A tryptophan on a short helix is the landmark of this site on an HNH domain-containing protein. Beside it lie loops rich in glycine, cysteine and leucine, and a 92-residue helical minibinder meets this surface mainly with its second and third helices. Both the structures and the effects on binding are computed, and neither has been tested by experiment.

Target sequence: MNEKECRERANEREAGYCALCGLYLPLTLHHRKKRSQGGKWDLTNCVMVCGHGTKGCHGWIENNPNAAEDKGFHVRPWQNPAETPLLYQGRQALLTEEGTVEHVS

Starting binder: QRLEFKSLSKEEREKLRERMIAAMKEMYRLVKAVLERARSHKSSETVSEAESFLDRFEFTMDNYEFFDDELLVSAFFSMPDQTRRIIRELLQ

Backbone model:
């Protein structure tokens, strides 16, 4: 999957609602595993979150790396995003390669 | 339309932000009060959804310094619809 497809599909999945806070807000794409660390353009790694740069949930994620990791919004280089749960809109979930959200609790 | 922050002074913008945050906190308190009364007779799914909403609301309120004026306005207008839906499900 290329960047364009991934952005389109991730936007379709989130549908304007931030993956972290769940509010209907302007969104930007966030890589859970950084591209420099092997993070891919796919629907298990890419999520849409509100804000950009230092603003919104994007800013919170970047300024709170340990807490963001605890919520599954940062994924370690040796971890598989497809197997790493995240707190998706307040509920623990796994993101699928097909673009669905599977709640785990 | 109704929230053109750039036309306001810094003092007016700060006061408007405080009022929006206060209004969102009142919506939080309302959902929490309704959930407390509904908890014993609503499905676990309905209760869990309301608890999830309250957790996300708390997260947003605890971290509003990351929300600039435009994001805060968007959040302020987004929350009433979600609040009304959750309250409706808790009360039906």
């Amino acid at each position: 999957m290329n960047e364009k497809e991934c952005r389109e599909r991730a936007n379709e999945r989130e549908a304007g609602y931030c993956a972290l806070c769940g509010l209907y807000l302007p969104l930007t794409l966030h890589h859970r595993k950084k591209r420099s660390q092997g993070g891919k353009w796919d629907l298990t790694n890419c999520v849409m979150v509100c804000g950009h740069g230092t603003k919104g949930c994007h800013g919170w994620i970047e300024n709170n790396p340990n807490a963001a990791e605890d919520k599954g919004f940062h994924v370690r280089p040796w971890q598989n995003p497809a197997e790493t749960p995240l707190l998706y809109q307040g509920r623990q979930a796994l993101l699928t390669e097909e673009g669905t959200v599977e709640h785990v609790s | 339309q109704r929230l053109e922050f750039k036309s306001l002074s810094k003092e007016e913008r700060e006061k408007l932000r405080e009022r929006m945050i206060a209004a969102m906190k009142e919506m939080y308190r309302l959902v929490k009060a309704v959930l407390e009364r509904a908890r014993s007779h609503k499905s676990s799914e309905t209760v869990s959804e309301a608890e999830s909403f309250l957790d996300r609301f708390e997260f947003t309120m605890d971290n509003y310094e990351f929300f600039d004026d435009e994001l805060l306005v968007s959040a302020f207008f987004s929350m009433p619809d979600q609040t009304r839906r959750i309250i409706r499900e808790l009360l039906q």

At the outset, the binder's F59, N63 and F66 gather around that tryptophan, the target's W60. Each round mutates the parent, meaning the best binder so far.

Round 1 makes S52A in helix 2, where the serine rests against the target's G90. The mutant ranks better and becomes the parent. Alanine keeps that contact and adds one with the target's R91. A small nonpolar side chain probably fits well against a glycine, and alanine also favors a helix more than serine does.

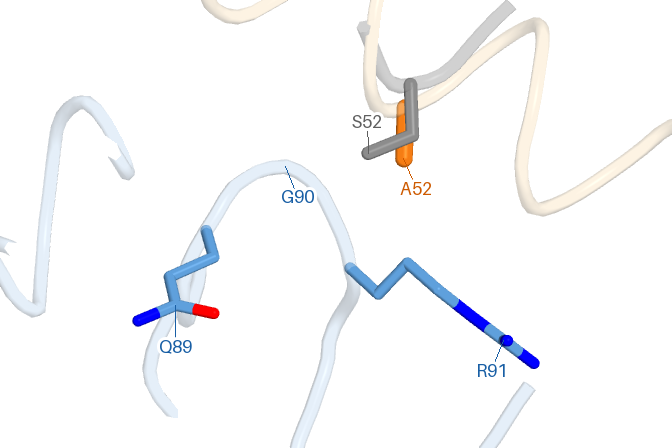
S52A beside the target's Q89, G90 and R91, with the old side chain gray, the new one orange and target residues blue. In every panel, a dashed line is a polar contact in that particular model; a bond that most other predictions lack is treated as absent in the text.

Round 2 pairs F53L with R56N, both in helix 2. F53 has no lasting contact with the target, while R56 lies against the target's C21, G22 and Q89. The result is a predicted gain, and both mutations are carried forward. L53 also stays off the target, whereas N56 retains C21 and Q89 and hydrogen-bonds to the backbone of G90. Elsewhere, the binder's F57 meets the target's L23, and its L71 shifts from the target's K55 to L25. The compact amide may suit an exposed backbone, but the credit cannot be divided between the mutations.

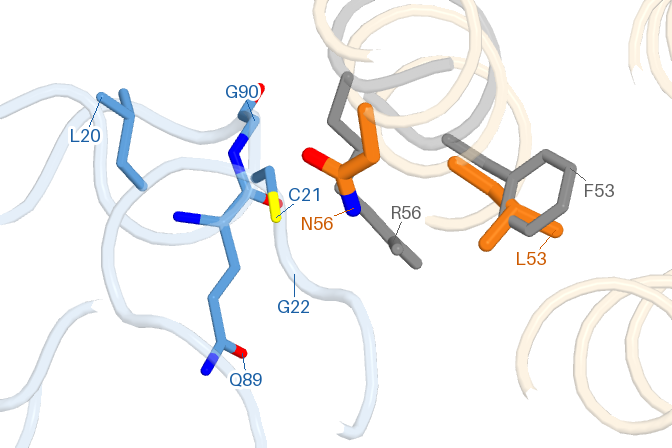
R56N and F53L, with the target's L20, C21, G22, Q89 and G90.

In round 3, V34T alters a helix 1 valine that makes no steady contact with the target. A large predicted loss follows. Threonine is likewise away from the interface, so the contacts offer no explanation; its hydroxyl may disturb the binder's own packing.

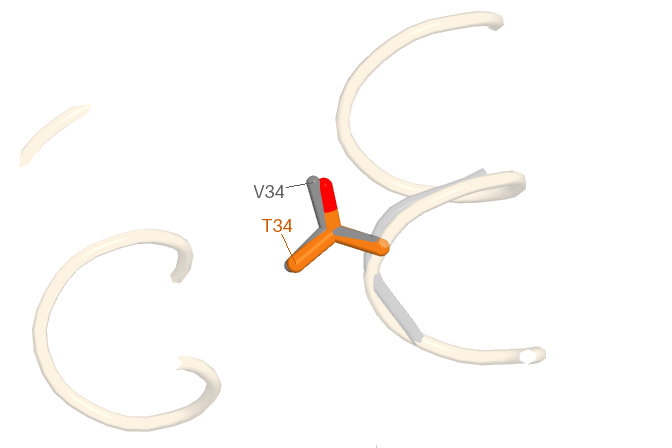
V34T, with the old binder superposed on the new pose and no target residue near enough to draw.

Round 4 tries N56A, removing the amide that touches the target's C21 and Q89 and bonds to G90. This ranks worse. Alanine contacts the target's L23 instead, and the binder's F59 loses touch with the target's K71. A methyl group seems too short to fill the space between C21 and Q89.

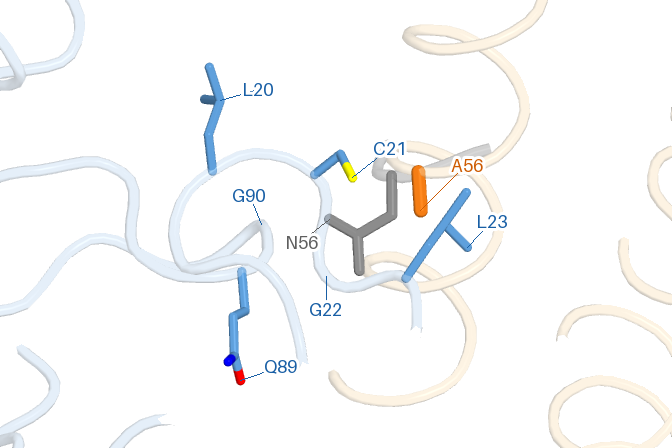
N56A among the target's L20, C21, G22, L23, Q89 and G90.

Round 5 turns to helix 3 with L71V, where leucine leans on the target's L25. The variant ranks far worse. Valine only grazes L25, and a new hydrogen bond from the binder's Q82 to the target's Y24 backbone does not compensate. Shorter reach and branching close to the helical backbone may both contribute.

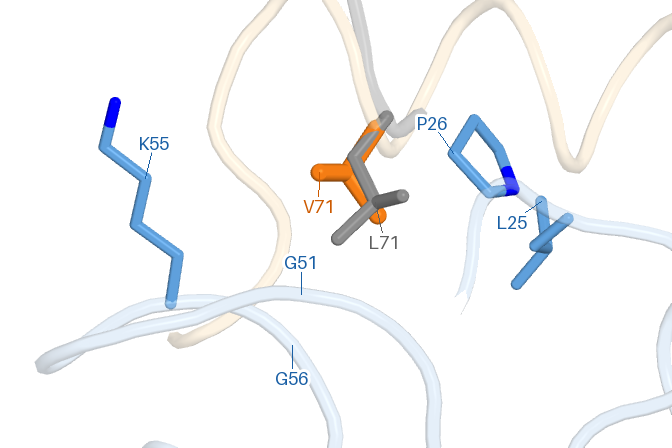
L71V near the target's L25, P26, G51, K55 and G56.

The mutation in round 6 is F66K. This helix 2 phenylalanine covers the target's G56, G59, W60 and N63, and its backbone hydrogen-bonds to that of G56. The predicted loss is large. No reliable binding pose emerges, so the lysine's contacts are unknown. Glycines leave room for a flat ring beside the tryptophan, a space that a flexible, charged chain probably fills poorly.

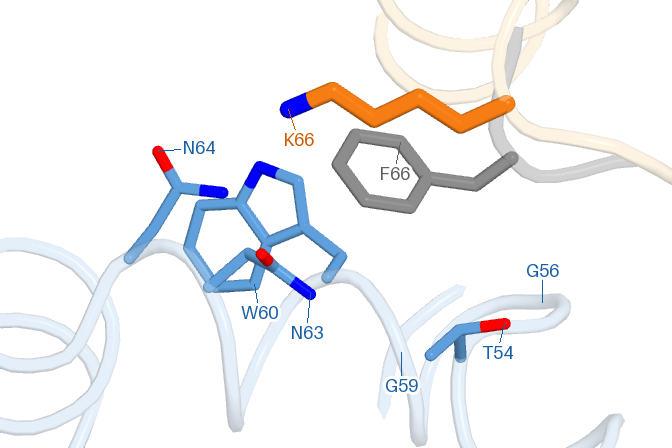
F66K superposed on the earlier pose, with the target's T54, G56, G59, W60, N63 and N64.

Round 7 introduces N56M, again replacing the asparagine that meets the target's C21, Q89 and G90. The ranking is essentially unchanged, and the parent stays. Methionine lies along C21, G22 and Q89 without the hydrogen bond, while the binder's L71 moves from the target's L25 back to K55. Taken with alanine, this suggests that occupying the space matters, and that extra packing can stand in for the bond.

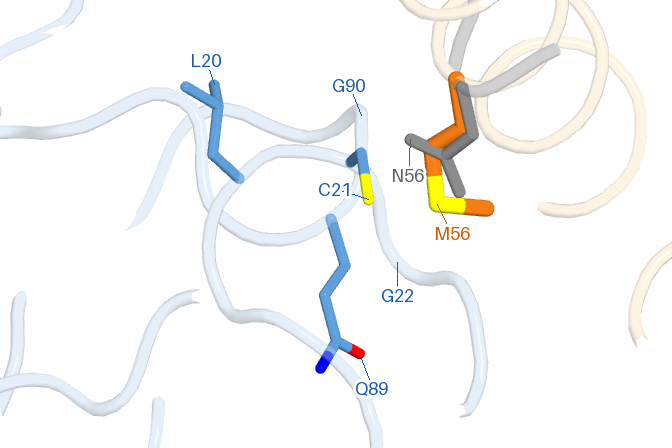
N56M with the target's L20, C21, G22, Q89 and G90.

In round 8, E45D shortens a helix 2 glutamate that forms a salt bridge with the target's R91. It ranks far below the parent. Aspartate holds no steady contact, and the binder's S78 also loses its hydrogen bond to the target's Y24 backbone. The charge is the same, but it apparently needs glutamate's extra methylene to reach the arginine.

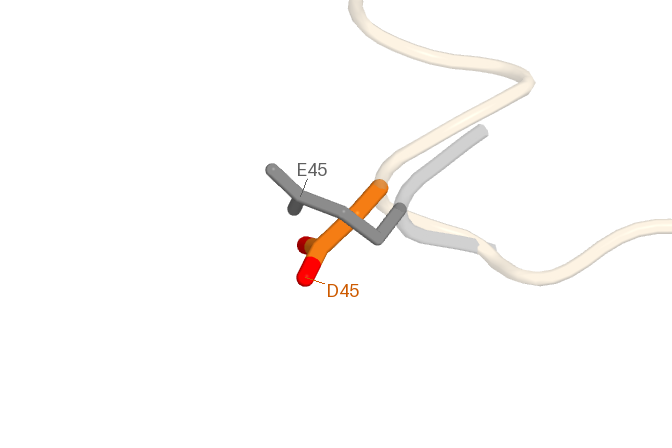
E45D, with the old binder superposed on the new pose and no target residue within drawing range.

Round 9 makes N63Q in helix 2, lengthening an asparagine that both touches and hydrogen-bonds to the target's W60. The outcome is a predicted loss. Glutamine still touches the ring but loses the bond. Other contacts rearrange: the binder's E45, F59 and F67 part from the target's R91, C57 and C50, respectively, and F67 moves onto L25 and G56. The longer amide probably overshoots its partner and nudges the binder aside.

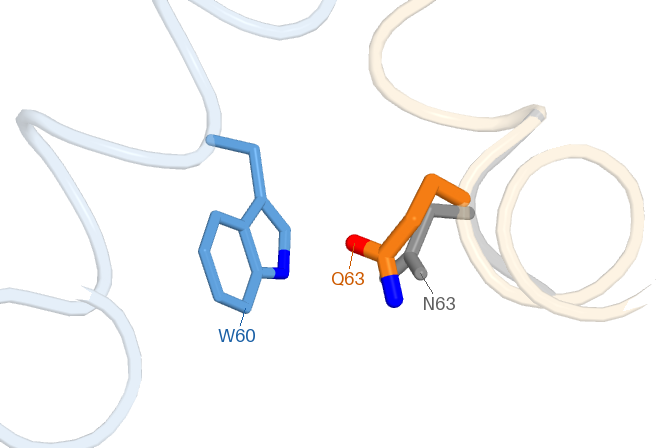
N63Q beside the target's W60.

Round 10 tests E49Y at a helix 2 glutamate that just brushes the target's R91. The mutant ranks far worse. Tyrosine finds no stable contact. Removing a negative charge near the arginine may matter, though so slight a contact hardly explains the size of the effect.

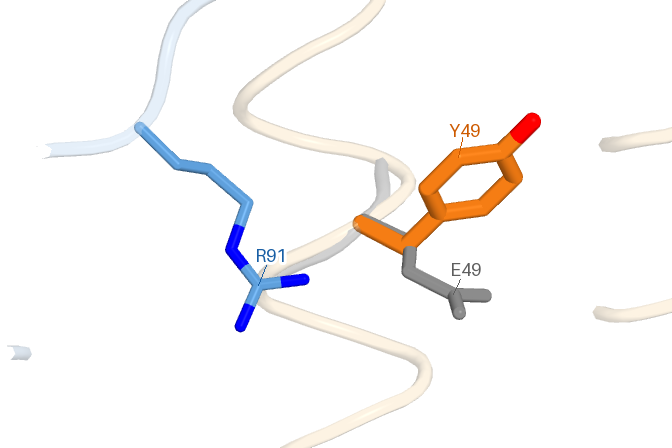
E49Y with the target's R91.

With A75Y, round 11 enlarges a helix 3 alanine in faint contact with the target's L23 and L25. This brings a large predicted loss. Tyrosine does settle against L23, but the binder's F57 loses that leucine and N56 loses its bond to the target's G90. The ring seems to wedge into a space better left to a small residue.

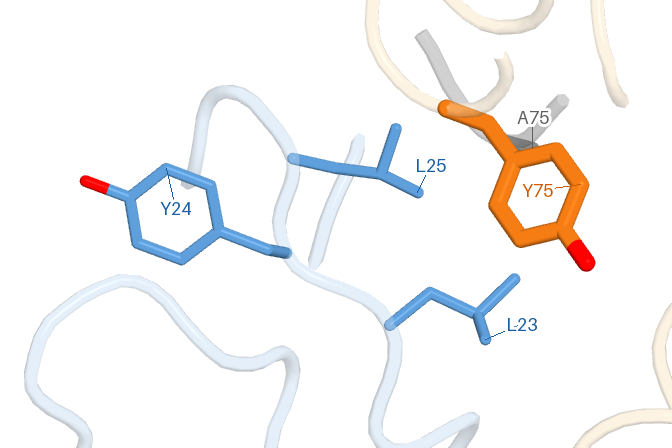
A75Y facing the target's L23, Y24 and L25.

Round 12 makes F67V in the loop between helices 2 and 3, where phenylalanine sits against the target's C50. The design ranks much worse, and its placement on the target becomes uncertain. Valine presumably lacks the reach and surface needed to anchor the loop, although no dependable structure shows this.

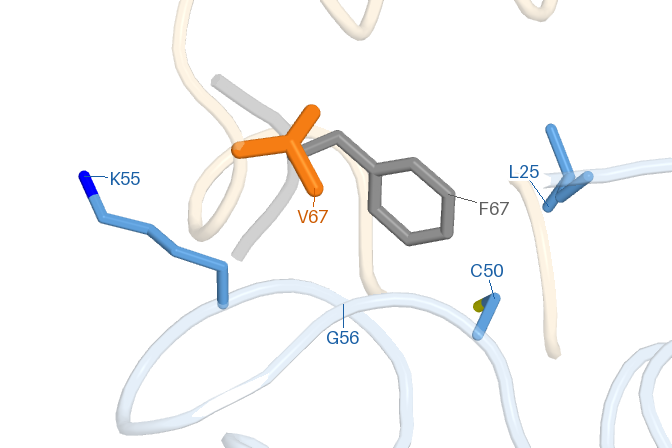
F67V superposed on the earlier pose, with the target's L25, C50, K55 and G56.

Round 13 substitutes L71S for the leucine resting on the target's L25. A predicted loss results. Serine scarcely reaches L25, which the binder's F67 now contacts, and S78 loses both its packing and its hydrogen bond with the target's Y24. Serine fares less badly than valine, so lost nonpolar bulk cannot be the whole explanation at this position.

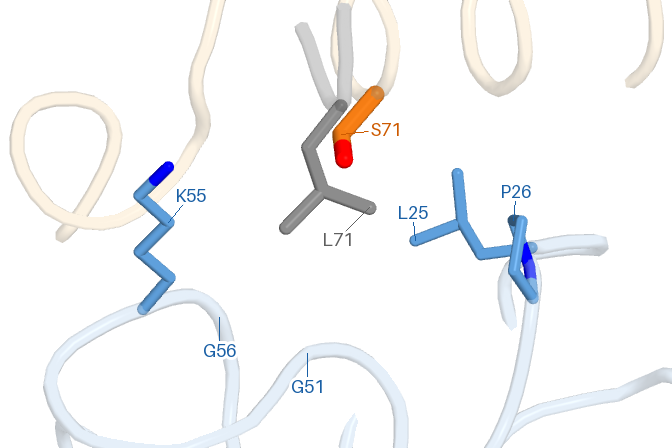
L71S near the target's L25, P26, G51, K55 and G56.

In round 14, L71F puts a ring in place of the same leucine against the target's L25. It ranks worse than the parent. Phenylalanine lies on the target's G51 and G56 instead, the binder's F67 again takes up L25, and the S78 bond to the target's Y24 is lost. With smaller and larger replacements all ranking lower, leucine's particular shape seems to help seat helix 3.

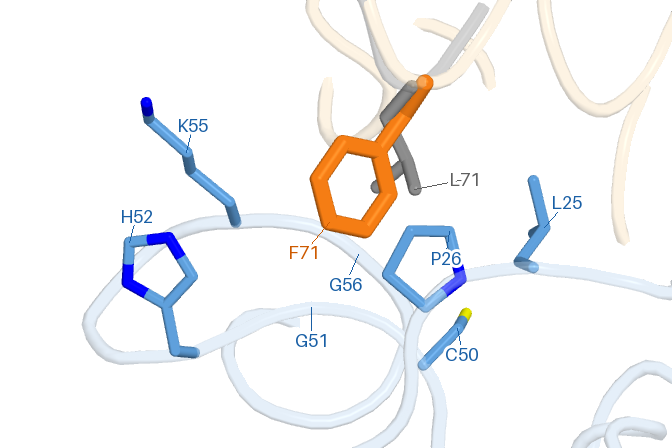
L71F among the target's L25, P26, C50, G51, H52, K55 and G56.

Round 15 makes D55T in helix 2, where aspartate lies against the target's G90. This is a predicted gain, and the mutant becomes the parent. Threonine keeps the contact, and the binder's F67 adds one with the target's G56. Glycine offers no counter-charge, so a neutral, partly nonpolar side chain is probably easier to hold against it.

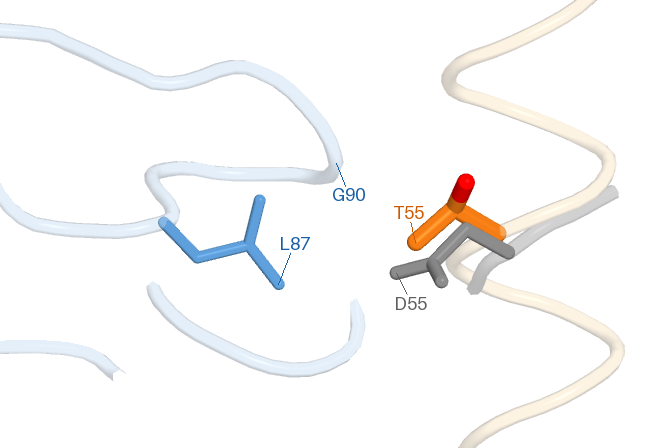
D55T with the target's L87 and G90.

Round 16 tries T60V at a helix 2 threonine touching the target's L23. It ranks level with the parent and is not kept. Valine contacts both C21 and L23, while the binder's Q82 loses the target's Y17. The two side chains have nearly the same shape, and the hydroxyl appears dispensable.

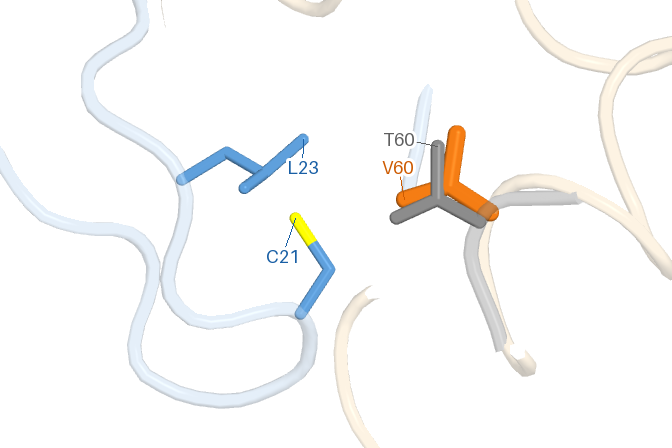
T60V against the target's C21 and L23.

The best design is therefore that of round 15, carrying S52A, F53L, D55T and R56N. It ranks far better than the starting binder, and its interface is predicted with confidence.

Final binder: QRLEFKSLSKEEREKLRERMIAAMKEMYRLVKAVLERARSHKSSETVSEAEALLTNFEFTMDNYEFFDDELLVSAFFSMPDQTRRIIRELLQ

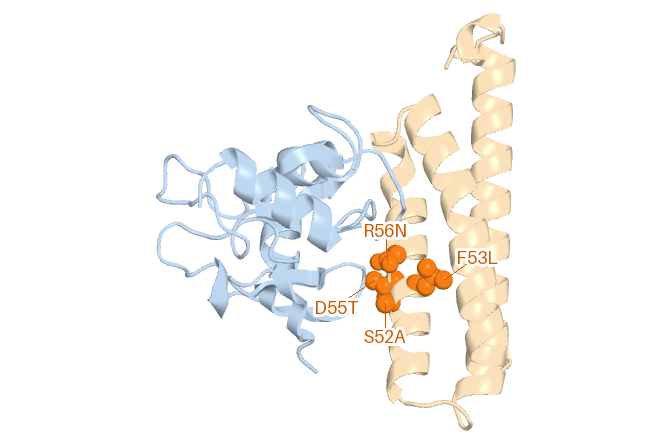
The final complex, with the target pale blue, the binder pale orange and side chains that differ from the start as orange spheres.

The predictions favor a binder that surrounds the target's W60 with aromatic rings at 59 and 66 and a short hydrogen-bonding amide at 63, with another ring at 67 against the target's C50 and G56. Near the target's G90, they favor small, uncharged residues at 52 and 55. Position 56 needs enough side chain to meet the target's C21 and Q89, and either asparagine or methionine serves. The binder's F57, M79 and a threonine or valine at 60 cover the target's L23. D68 pairs with the target's K55, while S78 and Q82 bond to the backbone of the target's Y24 and G22, though these residues, like F57, F59 and M79, are never varied.

The binder's V34, E45, E49 and L71 are also best retained, even though none is a firm contact in the final model. The changes to avoid are replacing the ring at 66 or 67, trimming 56 to alanine, adding bulk at 75, and lengthening the amide at 63 or shortening the acid at 45, where a single methylene is enough to bring a predicted loss.